# Antibody Fv substitutions against a bacterial four-helix bundle protein

The target was a bacterial four-helix bundle protein.

Target sequence: MSGPDPPIAGPIHSYRDLRVWQQAMTLAEACYRITRQFPKEELYGMTSQIRRAAASVPANIAEGRGRESRGEYIQFLRVAQGSLKELETHLILSHRITLTSVENVEPLLTQCEAVGKMLRALIRSLESGRK

Starting Fv, numbered sequentially along each chain: VH: EVQLQQSGPELVKPGASVKMSCKASGYDFLFSLMHWVKQKPGQGLEWIGYINPEKGKTKYNEKFKGKATLTSDKSSSTAYMELSSLTSEDSAVYYCARYFGGPYWGQGTLVTVSA VL: DIVMTQSPATLSVTPGDRVSLSCRASQSISLYLHWYRQKSHESPRLLIKYADVLESGIPSRFSGSGSGSDFTLSINSVEPEDVGVYYCQNIFQFPFTFGSGTKLEIK

A model of the two together, with the target as the first chain:
């Protein structure tokens, strides 16, 4: 019998080592938890919108990381930025229409800001053509 | 820009109460939590609790229940903390802090409890 | 309550040294940890949020790492202005407890 399973290697596992992907996954988990508290009427409304946007952020980071060209990588990171801004908007609106409270939304918006900063820094690094 | 302006230092006697203020500007006071933190001279930081200024809802660290009372005034964008039954253990600098958009801290209010 | 344990209590260094400050949580807090520096007679200043996200305006010589229960703040080349007390804070669940601090001194 061969030895233990090989270590994680290759393109399909490299995105899991990205700190921004890990942060985006943690944010998405938190969004799923918070939206479980939403009324059933929102299952196909705000709950669905938040969960879709939240899951899209890490998904696009992973998709971009798997591309071979730097330009394609940047393109997916910009899609992730768009999904993040959409998520922020839904969270803010959910508070304004009293689906949730500032206690739940403020920490999530702070996490969104942190992920956004990491995305901007990564895109800038790729755009500079830095060695 | 966000500013948190705290009331000036207090010199108080054991057994008394003190109420300090934290006036917020540069953001929507009603849509952010206001947190409070204690620091004894030469010592570390302790989280006291928060107030939701819109709803008046509070959350306290168990260590400060019965000691600290958090309130706010919507019309003046001001958060307050009252400390009761003061002892020398309450001598500290007390900070207010807002977390969203990058943590913003007030300059601190020094409370000295002296006979 | 989540207990945050920082080590060492005091760290004496020479400018240019690379240093690491440890913070351990008594249970997993995922990535929900902030790092602060407090200079004498000042309010704490946020350095790192969510374990490894550098705050705007903080020099790149600062970095954070770790997740779960073990976290590290690193300064890759200490400068004299870095003197102060460094605190970690649990932001995972209430109460948002702080570590006891690490005092950084220049020899």
């Amino acid at each position: 019998m061969s030895g233990p399973d090989p270590p994680i290697a290759g393109p399909i596992h490299s995105y899991r080592d990205l700190r921004v992907w890990q942060q985006a996954m943690t944010l998405a988990e938190a969004c799923y938890r918070i939206t479980r508290q939403f009324p059933k009427e929102e299952l196909y409304g705000m709950t669905s919108q938040i969960r879709r946007a939240a899951a899209s952020v890490p998904a696009n980071i992973a998709e971009g990381r798997g591309r071979e060209s730097r330009g394609e990588y940047i393109q997916f990171l910009r899609v992730a930025q768009g999904s993040l801004k959409e998520l922020e908007t839904h969270l803010i609106l959910s508070h304004r229409i009293t689906l949730t409270s500032v206690e739940n939304v403020e920490p999530l918006l702070t996490q969104c800001e942190a992920v956004g900063k990491m995305l901007r820094a990564l895109i800038r690094s790729l755009e500079s053509g830095r060695k | 820009e966000v500013q948190l302006q705290q009331s000036g230092p207090e010199l108080v006697k054991p057994g008394a109460s003190v109420k300090m203020s934290c006036k917020a500007s540069g953001y929507d006071f009603l849509f952010s939590l206001m947190h409070w933190v204690k620091q004894k001279p030469g010592q570390g930081l302790e989280w006291i609790g928060y107030i939701n200024p819109e709803k008046g809802k509070t959350k306290y660290n168990e260590k400060f229940k019965g000691k600290a009372t958090l309130t706010s005034d919507k019309s003046s964008s001001t958060a307050y903390m009252e400390l009761s039954s003061l002892t020398s253990e309450d001598s500290a600098v007390y900070y207010c802090a807002r977390y969203f958009g990058g943590p913003y801290w007030g300059q601190g209010t020094l409370v000295t409890v002296s006979a | 309550d989540i207990v945050m344990t920082q080590s060492p209590a005091t760290l004496s260094v020479t400018p240019g040294d690379r240093v690491s400050l440890s913070c351990r949580a008594s249970q997993s807090i995922s990535l929900y940890l902030h790092w602060y520096r407090q200079k004498s007679h000042e309010s704490p200043r946020l350095l790192i949020k969510y374990a490894d996200v550098l705050e705007s305006g903080i020099p790149s010589r600062f970095s954070g790492s770790g997740s779960g229960s073990d976290f590290t703040l690193s300064i890759n080349s200490v400068e004299p202005e870095d003197v102060g007390v460094y605190y970690c804070q649990n932001i995972f669940q209430f109460p948002f407890t702080f570590g006891s601090g690490t005092k950084l001194e220049i020899k």

All structures and binding effects were predicted computationally rather than measured.

## Trial 1: light-chain Y32->P and Y50->F

This pair was predicted to bind much more weakly than the starting sequence, which remained the parent. Light-chain Y32 (CDR-L1) had hydrogen-bonded to target Q111, and Y50 (CDR-L2) to target Q23 and the P107 and Q111 backbones. Both substitutions removed hydroxyls, but without a reliable pose their effects could not be traced.

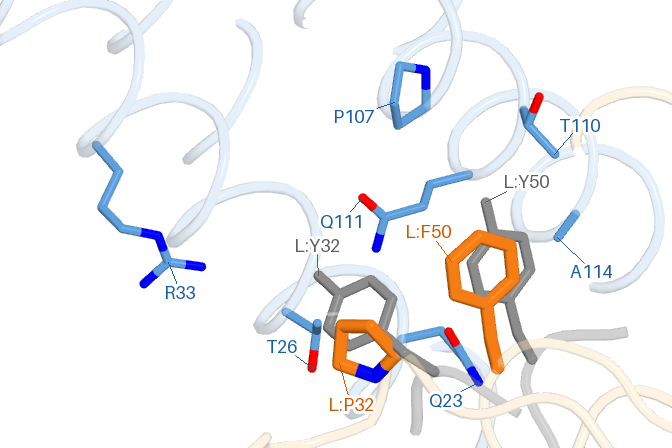
Light-chain Y32->P and Y50->F near target Q23, P107 and Q111, with old side chains gray, new ones orange and target residues blue. Dashes in these pictures mark polar contacts in a single prediction; the description keeps to bonds found in a majority of the models.

## Trial 2: heavy-chain Y50->F; light-chain S30->T and S56->W

These substitutions were expected to reduce affinity sharply. Heavy-chain Y50 (CDR-H2) had rested against target E103, light-chain S30 (CDR-L1) had grazed target T26, and light-chain S56 (CDR-L2) had hydrogen-bonded to target K117. The variant's placement was too uncertain to suggest a cause.

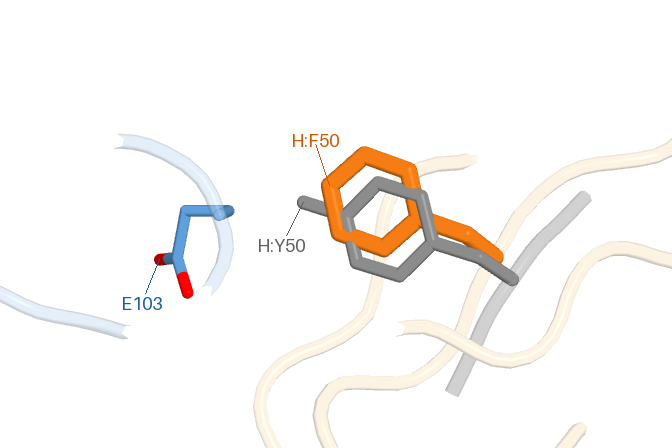
Heavy-chain Y50->F beside target E103.

## Trial 3: heavy-chain G102->T; light-chain L31->R and Y32->F

The variant was predicted to bind far more weakly. Heavy-chain G102 (CDR-H3) had made no persistent contact, while light-chain L31 (CDR-L1) had lain against target Q23. Phenylalanine could not reproduce the light-chain Y32 hydrogen bond to target Q111, although no dependable pose supported that explanation.

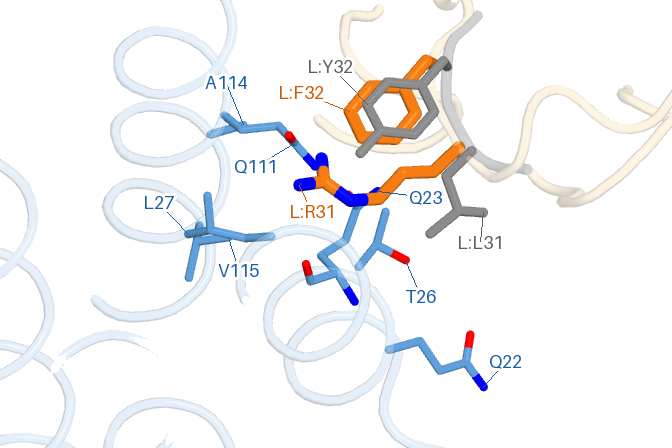
Light-chain L31->R and Y32->F, overlaid on the parent pose, near target Q23, T26 and Q111.

## Trial 4: light-chain D52->E

D52->E was expected to enhance affinity and gave the new parent sequence. This CDR-L2 position kept its salt bridge to target R19 and hydrogen bond to target Q23, and now also reached target M118. The extra methylene probably added packing without sacrificing charge pairing. Light-chain S56 lost its hydrogen bond to target K117.

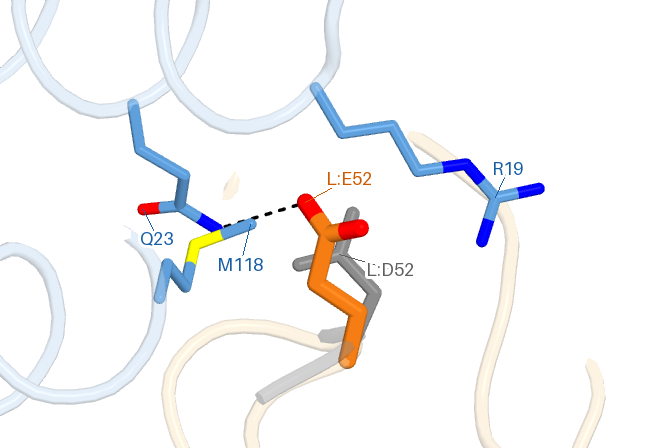
Light-chain D52->E with target R19, Q23 and M118.

## Trial 5: heavy-chain K57->H; light-chain E52->V and L54->Q

Much weaker binding was predicted for this combination. Light-chain V52 still touched target R19 and M118 but lacked the salt bridge and the Q23 hydrogen bond. Light-chain position 54 (CDR-L2) lost its backbone hydrogen bond to target K117, while heavy-chain position 57 (CDR-H2) remained peripheral. The lost polar contacts plausibly accounted for the decline.

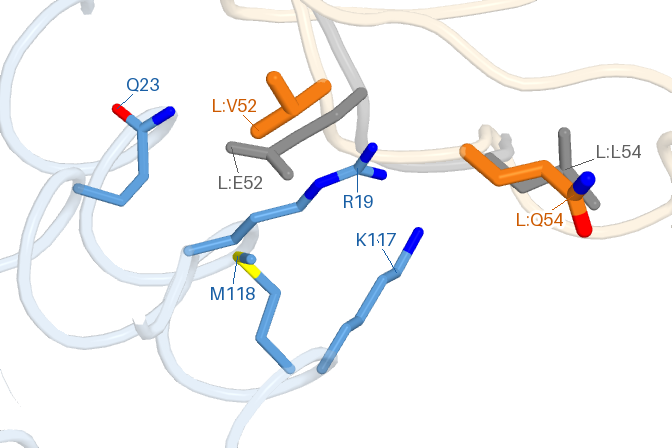
Light-chain E52->V and L54->Q near target R19, Q23, K117 and M118.

## Trial 6: heavy-chain G101->L; light-chain L54->P and S56->D

This variant was predicted to bind more tightly and became the parent sequence. Where glycine had made no lasting contact, heavy-chain L101 (CDR-H3) packed against target E106 and L109 and hydrogen-bonded to T110 through its backbone. Light-chain D56 turned a marginal contact with target K117 into a salt bridge, and P54 preserved the backbone bond to that lysine. Added packing and charge pairing may both have helped.

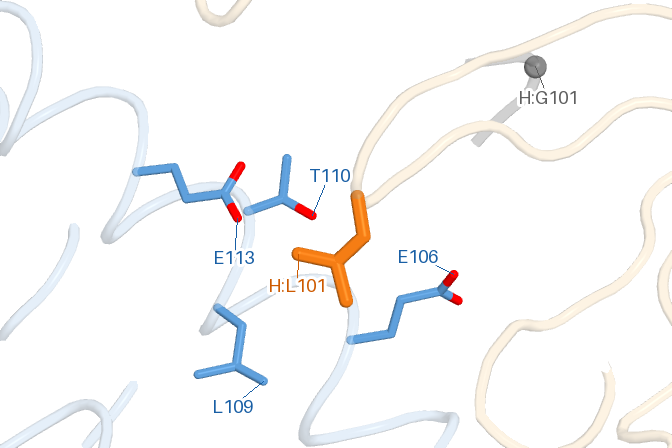
Heavy-chain G101->L, with the old binder overlaid on the new pose, near target E106, L109 and T110.

## Trial 7: light-chain E52->S

E52->S was expected to reduce affinity. Serine kept the hydrogen bond to target Q23 but lost the R19 salt bridge and the packing against R19, Q23 and M118. A short, neutral side chain apparently could not replace glutamate's charge and reach.

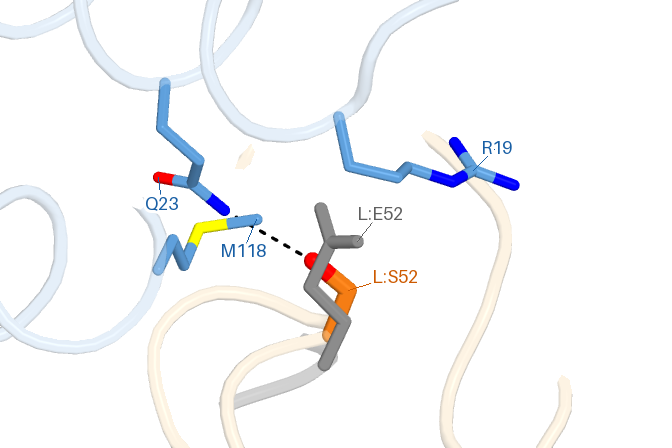
Light-chain E52->S with target R19, Q23 and M118.

## Trial 8: heavy-chain F31->M, K57->Y and F100->L

Together these were predicted to weaken binding considerably. Heavy-chain M31 (CDR-H1) retained target H95 but lost L109, and heavy-chain L100 (CDR-H3) retained target E106 and P107 but lost T110. Heavy-chain Y57 stayed marginal. The aromatic rings may have covered the helical surface better than their aliphatic replacements.

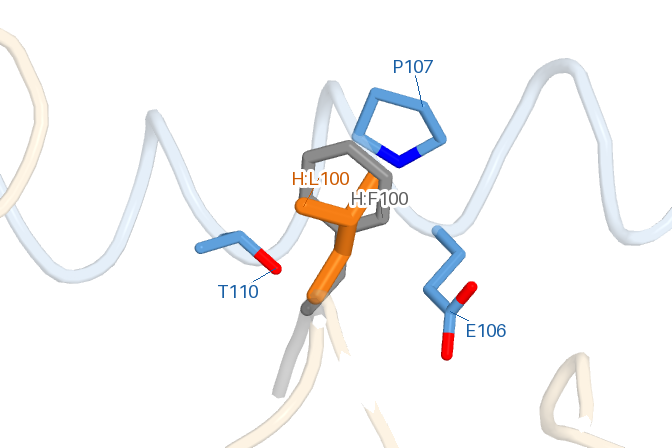
Heavy-chain F100->L against target E106, P107 and T110.

## Trial 9: heavy-chain R98->Y; light-chain Y50->S and D56->W

These changes were expected to reduce affinity greatly. Heavy-chain R98 (CDR-H3) had only brushed target E106. The light-chain substitutions removed the ring lying against target T110, Q111 and A114 and the charge paired with K117. Either loss could have mattered, but no trustworthy pose emerged.

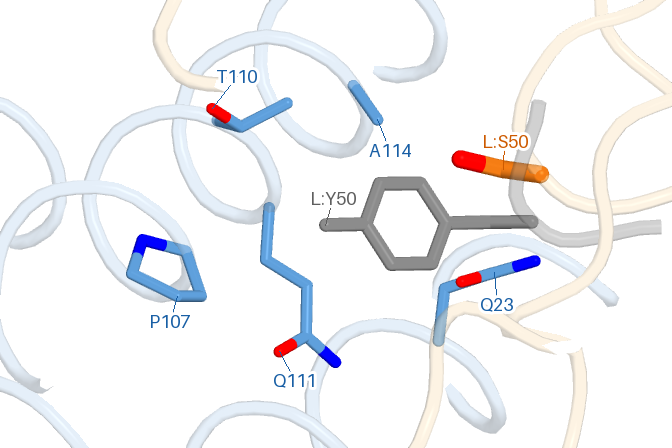
Light-chain Y50->S, overlaid on the parent pose, near target P107, T110, Q111 and A114.

## Trial 10: heavy-chain F100->Y; light-chain K49->Q

The pair was predicted to bind more tightly and was carried forward as the parent sequence. Heavy-chain Y100 covered target E106, P107 and T110 as phenylalanine had. Light-chain framework position 49 remained marginal, and light-chain P54 lost its backbone bond to target K117. The contacts did not explain the gain, although removing a positive charge near K117 may have eased repulsion.

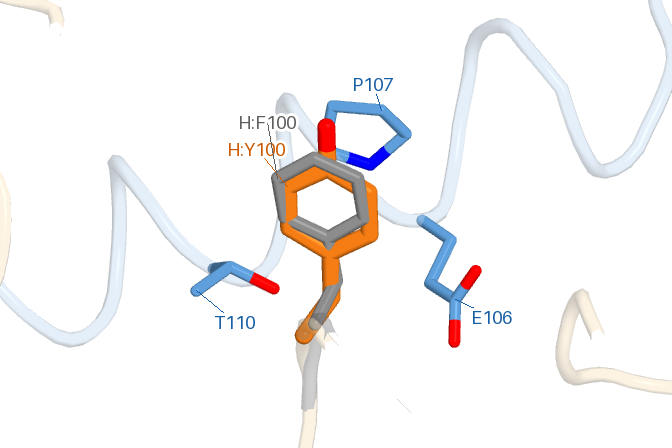
Heavy-chain F100->Y against target E106, P107 and T110.

## Trial 11: heavy-chain L101->T

L101->T left predicted affinity essentially unchanged and was not retained. Threonine gave up packing against target E106 and L109, kept the backbone hydrogen bond to T110, and added a side-chain bond to it. The polar gain seemed to offset the lost packing.

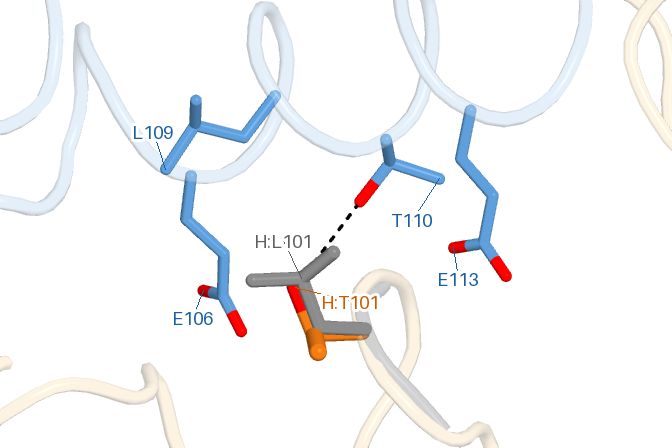
Heavy-chain L101->T near target E106, L109 and T110.

## Trial 12: heavy-chain Y100->K; light-chain E52->I and D56->E

This set was predicted to bind far more weakly. Heavy-chain K100 contacted only target T110, and neighboring L101 lost its backbone bond there. Light-chain I52 touched target R19 and M118 without polar bonds, and light-chain E56, although still acidic, no longer paired with target K117. The losses at these separate sites probably accumulated.

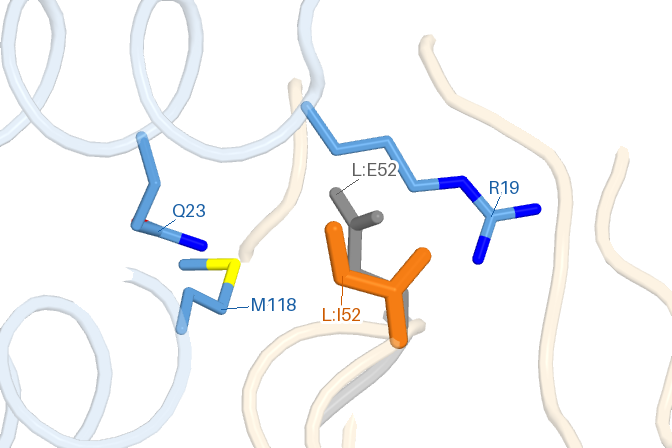
Light-chain E52->I with target R19, Q23 and M118.

## Trial 13: light-chain Y50->L

Y50->L was expected to reduce affinity. Leucine preserved the backbone bond to target Q23 and packing against Q111, but lost T110, A114 and the hydrogen bond to the P107 backbone. Heavy-chain L101 also lost its bond to target T110. Tyrosine's broad ring and hydroxyl therefore appeared well matched to this site.

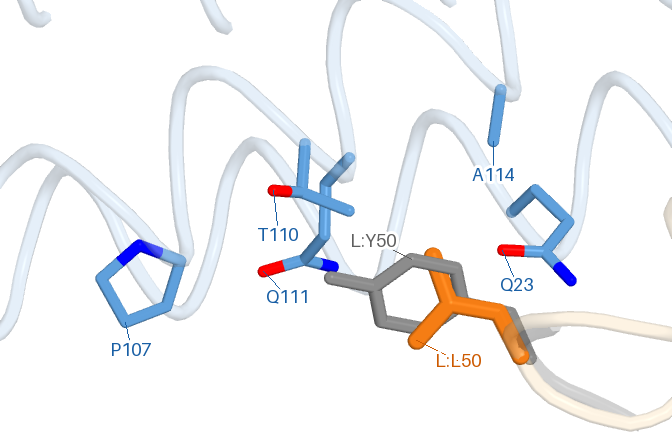
Light-chain Y50->L near target Q23, P107, T110, Q111 and A114.

## Trial 14: heavy-chain Y50->R; light-chain Q49->K and E52->D

A large drop in affinity was predicted. Heavy-chain R50 lay against target E103, as tyrosine had, without forming a salt bridge. Light-chain K49 paired with target E113 but approached the like-charged K117. Light-chain D52 kept its polar bonds but lost packing against target Q23 and M118. Repulsion and shorter reach may have outweighed the new salt bridge.

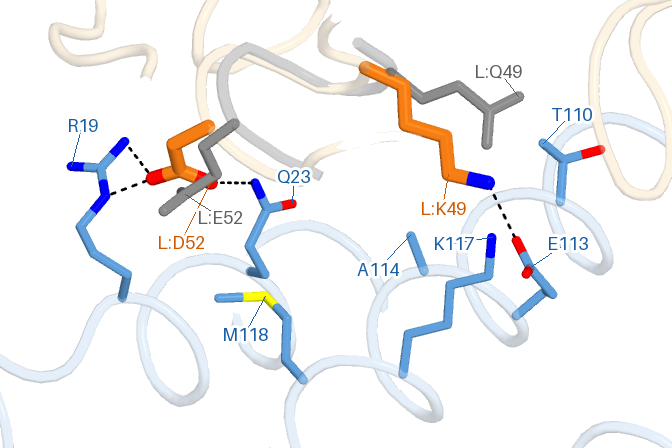
Light-chain Q49->K and E52->D near target R19, E113, K117 and M118.

## Trial 15: light-chain Q49->K and E52->T

The double variant was predicted to bind more weakly. Light-chain K49 settled against target A114. Light-chain T52 still hydrogen-bonded to target Q23 but lost the R19 salt bridge and M118 contact, plausibly repeating serine's shortcoming. Light-chain Y50 also lost its bond to the target P107 backbone.

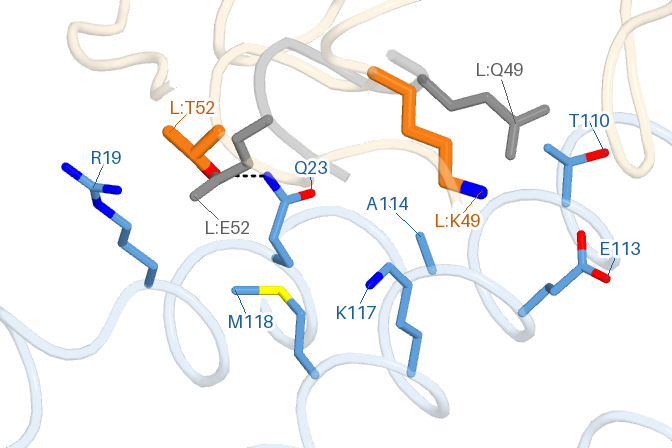
Light-chain Q49->K and E52->T near target R19, Q23, A114 and M118.

## Trial 16: heavy-chain N52->Y and Y100->F

These substitutions were expected to reduce affinity. Heavy-chain Y52 (CDR-H2) exchanged asparagine's hydrogen bond to target E103 for one to H95, while heavy-chain E54 lost its H95 bond and Y50 gained one to E103. Heavy-chain F100 kept tyrosine's contacts. The rearranged CDR-H2 network may have been less favorable, but neither substitution was tested alone.

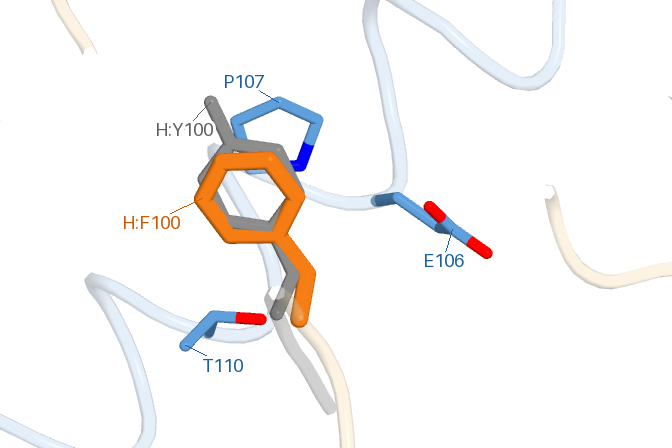
Heavy-chain Y100->F against target E106, P107 and T110.

## Trial 17: heavy-chain F31->L and Y100->F; light-chain E52->A

Weaker binding was predicted for this variant. Heavy-chain L31 only skimmed the target, where phenylalanine had packed against H95 and L109, and heavy-chain F100 preserved the existing contacts. Light-chain A52 merely touched target R19. Lost packing and the missing salt bridge offered a likely explanation.

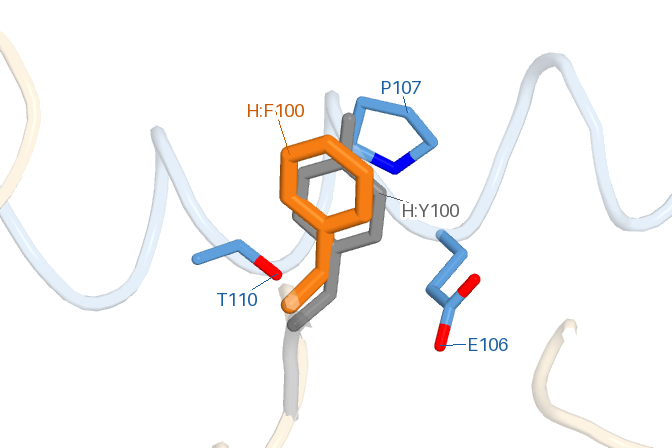
Heavy-chain Y100->F beside target E106, P107 and T110.

## Final design and target preferences

The best design came from trial 10 and was predicted to bind far more tightly than the start, with a confidently modelled interface. It carried heavy-chain F100->Y and G101->L and light-chain K49->Q, D52->E, L54->P and S56->D.

Final sequence: VH: EVQLQQSGPELVKPGASVKMSCKASGYDFLFSLMHWVKQKPGQGLEWIGYINPEKGKTKYNEKFKGKATLTSDKSSSTAYMELSSLTSEDSAVYYCARYYLGPYWGQGTLVTVSA VL: DIVMTQSPATLSVTPGDRVSLSCRASQSISLYLHWYRQKSHESPRLLIQYAEVPEDGIPSRFSGSGSGSDFTLSINSVEPEDVGVYYCQNIFQFPFTFGSGTKLEIK

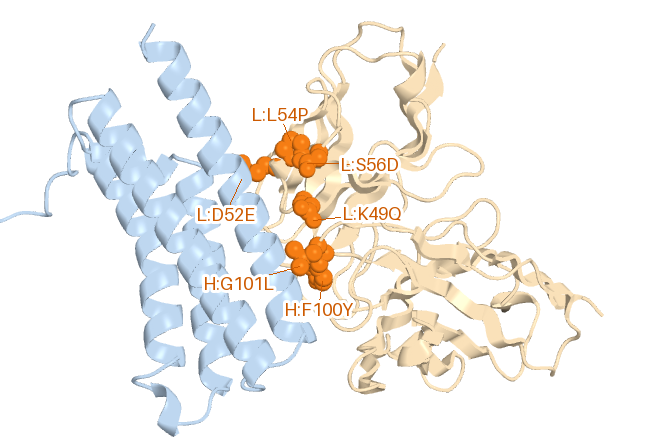
The final complex, with the target pale blue, the binder pale orange and side chains differing from the start as orange spheres.

The predictions favored acidic light-chain residues facing the target's basic ones. The clearest case was glutamate at light-chain 52, which paired with target R19 while reaching Q23 and M118. Light-chain E55 and D56 engaged target K117, and neutral glutamine at light-chain 49 accompanied an improvement.

Along the helices, the predictions favored tyrosine at light-chain 50, spanning target P107 to A114. Evidence from combined substitutions also supported light-chain Y32 at target Q111, heavy-chain F31 at target H95 and L109, heavy-chain N52 at target E103, and an aromatic heavy-chain 100 over target E106, P107 and T110. Heavy-chain 101 accepted leucine or threonine, each with a backbone bond to target T110.

The predictions argued against shortening or neutralizing light-chain E52, replacing the interface aromatics with non-aromatic side chains and, more tentatively, placing positive charge near target K117.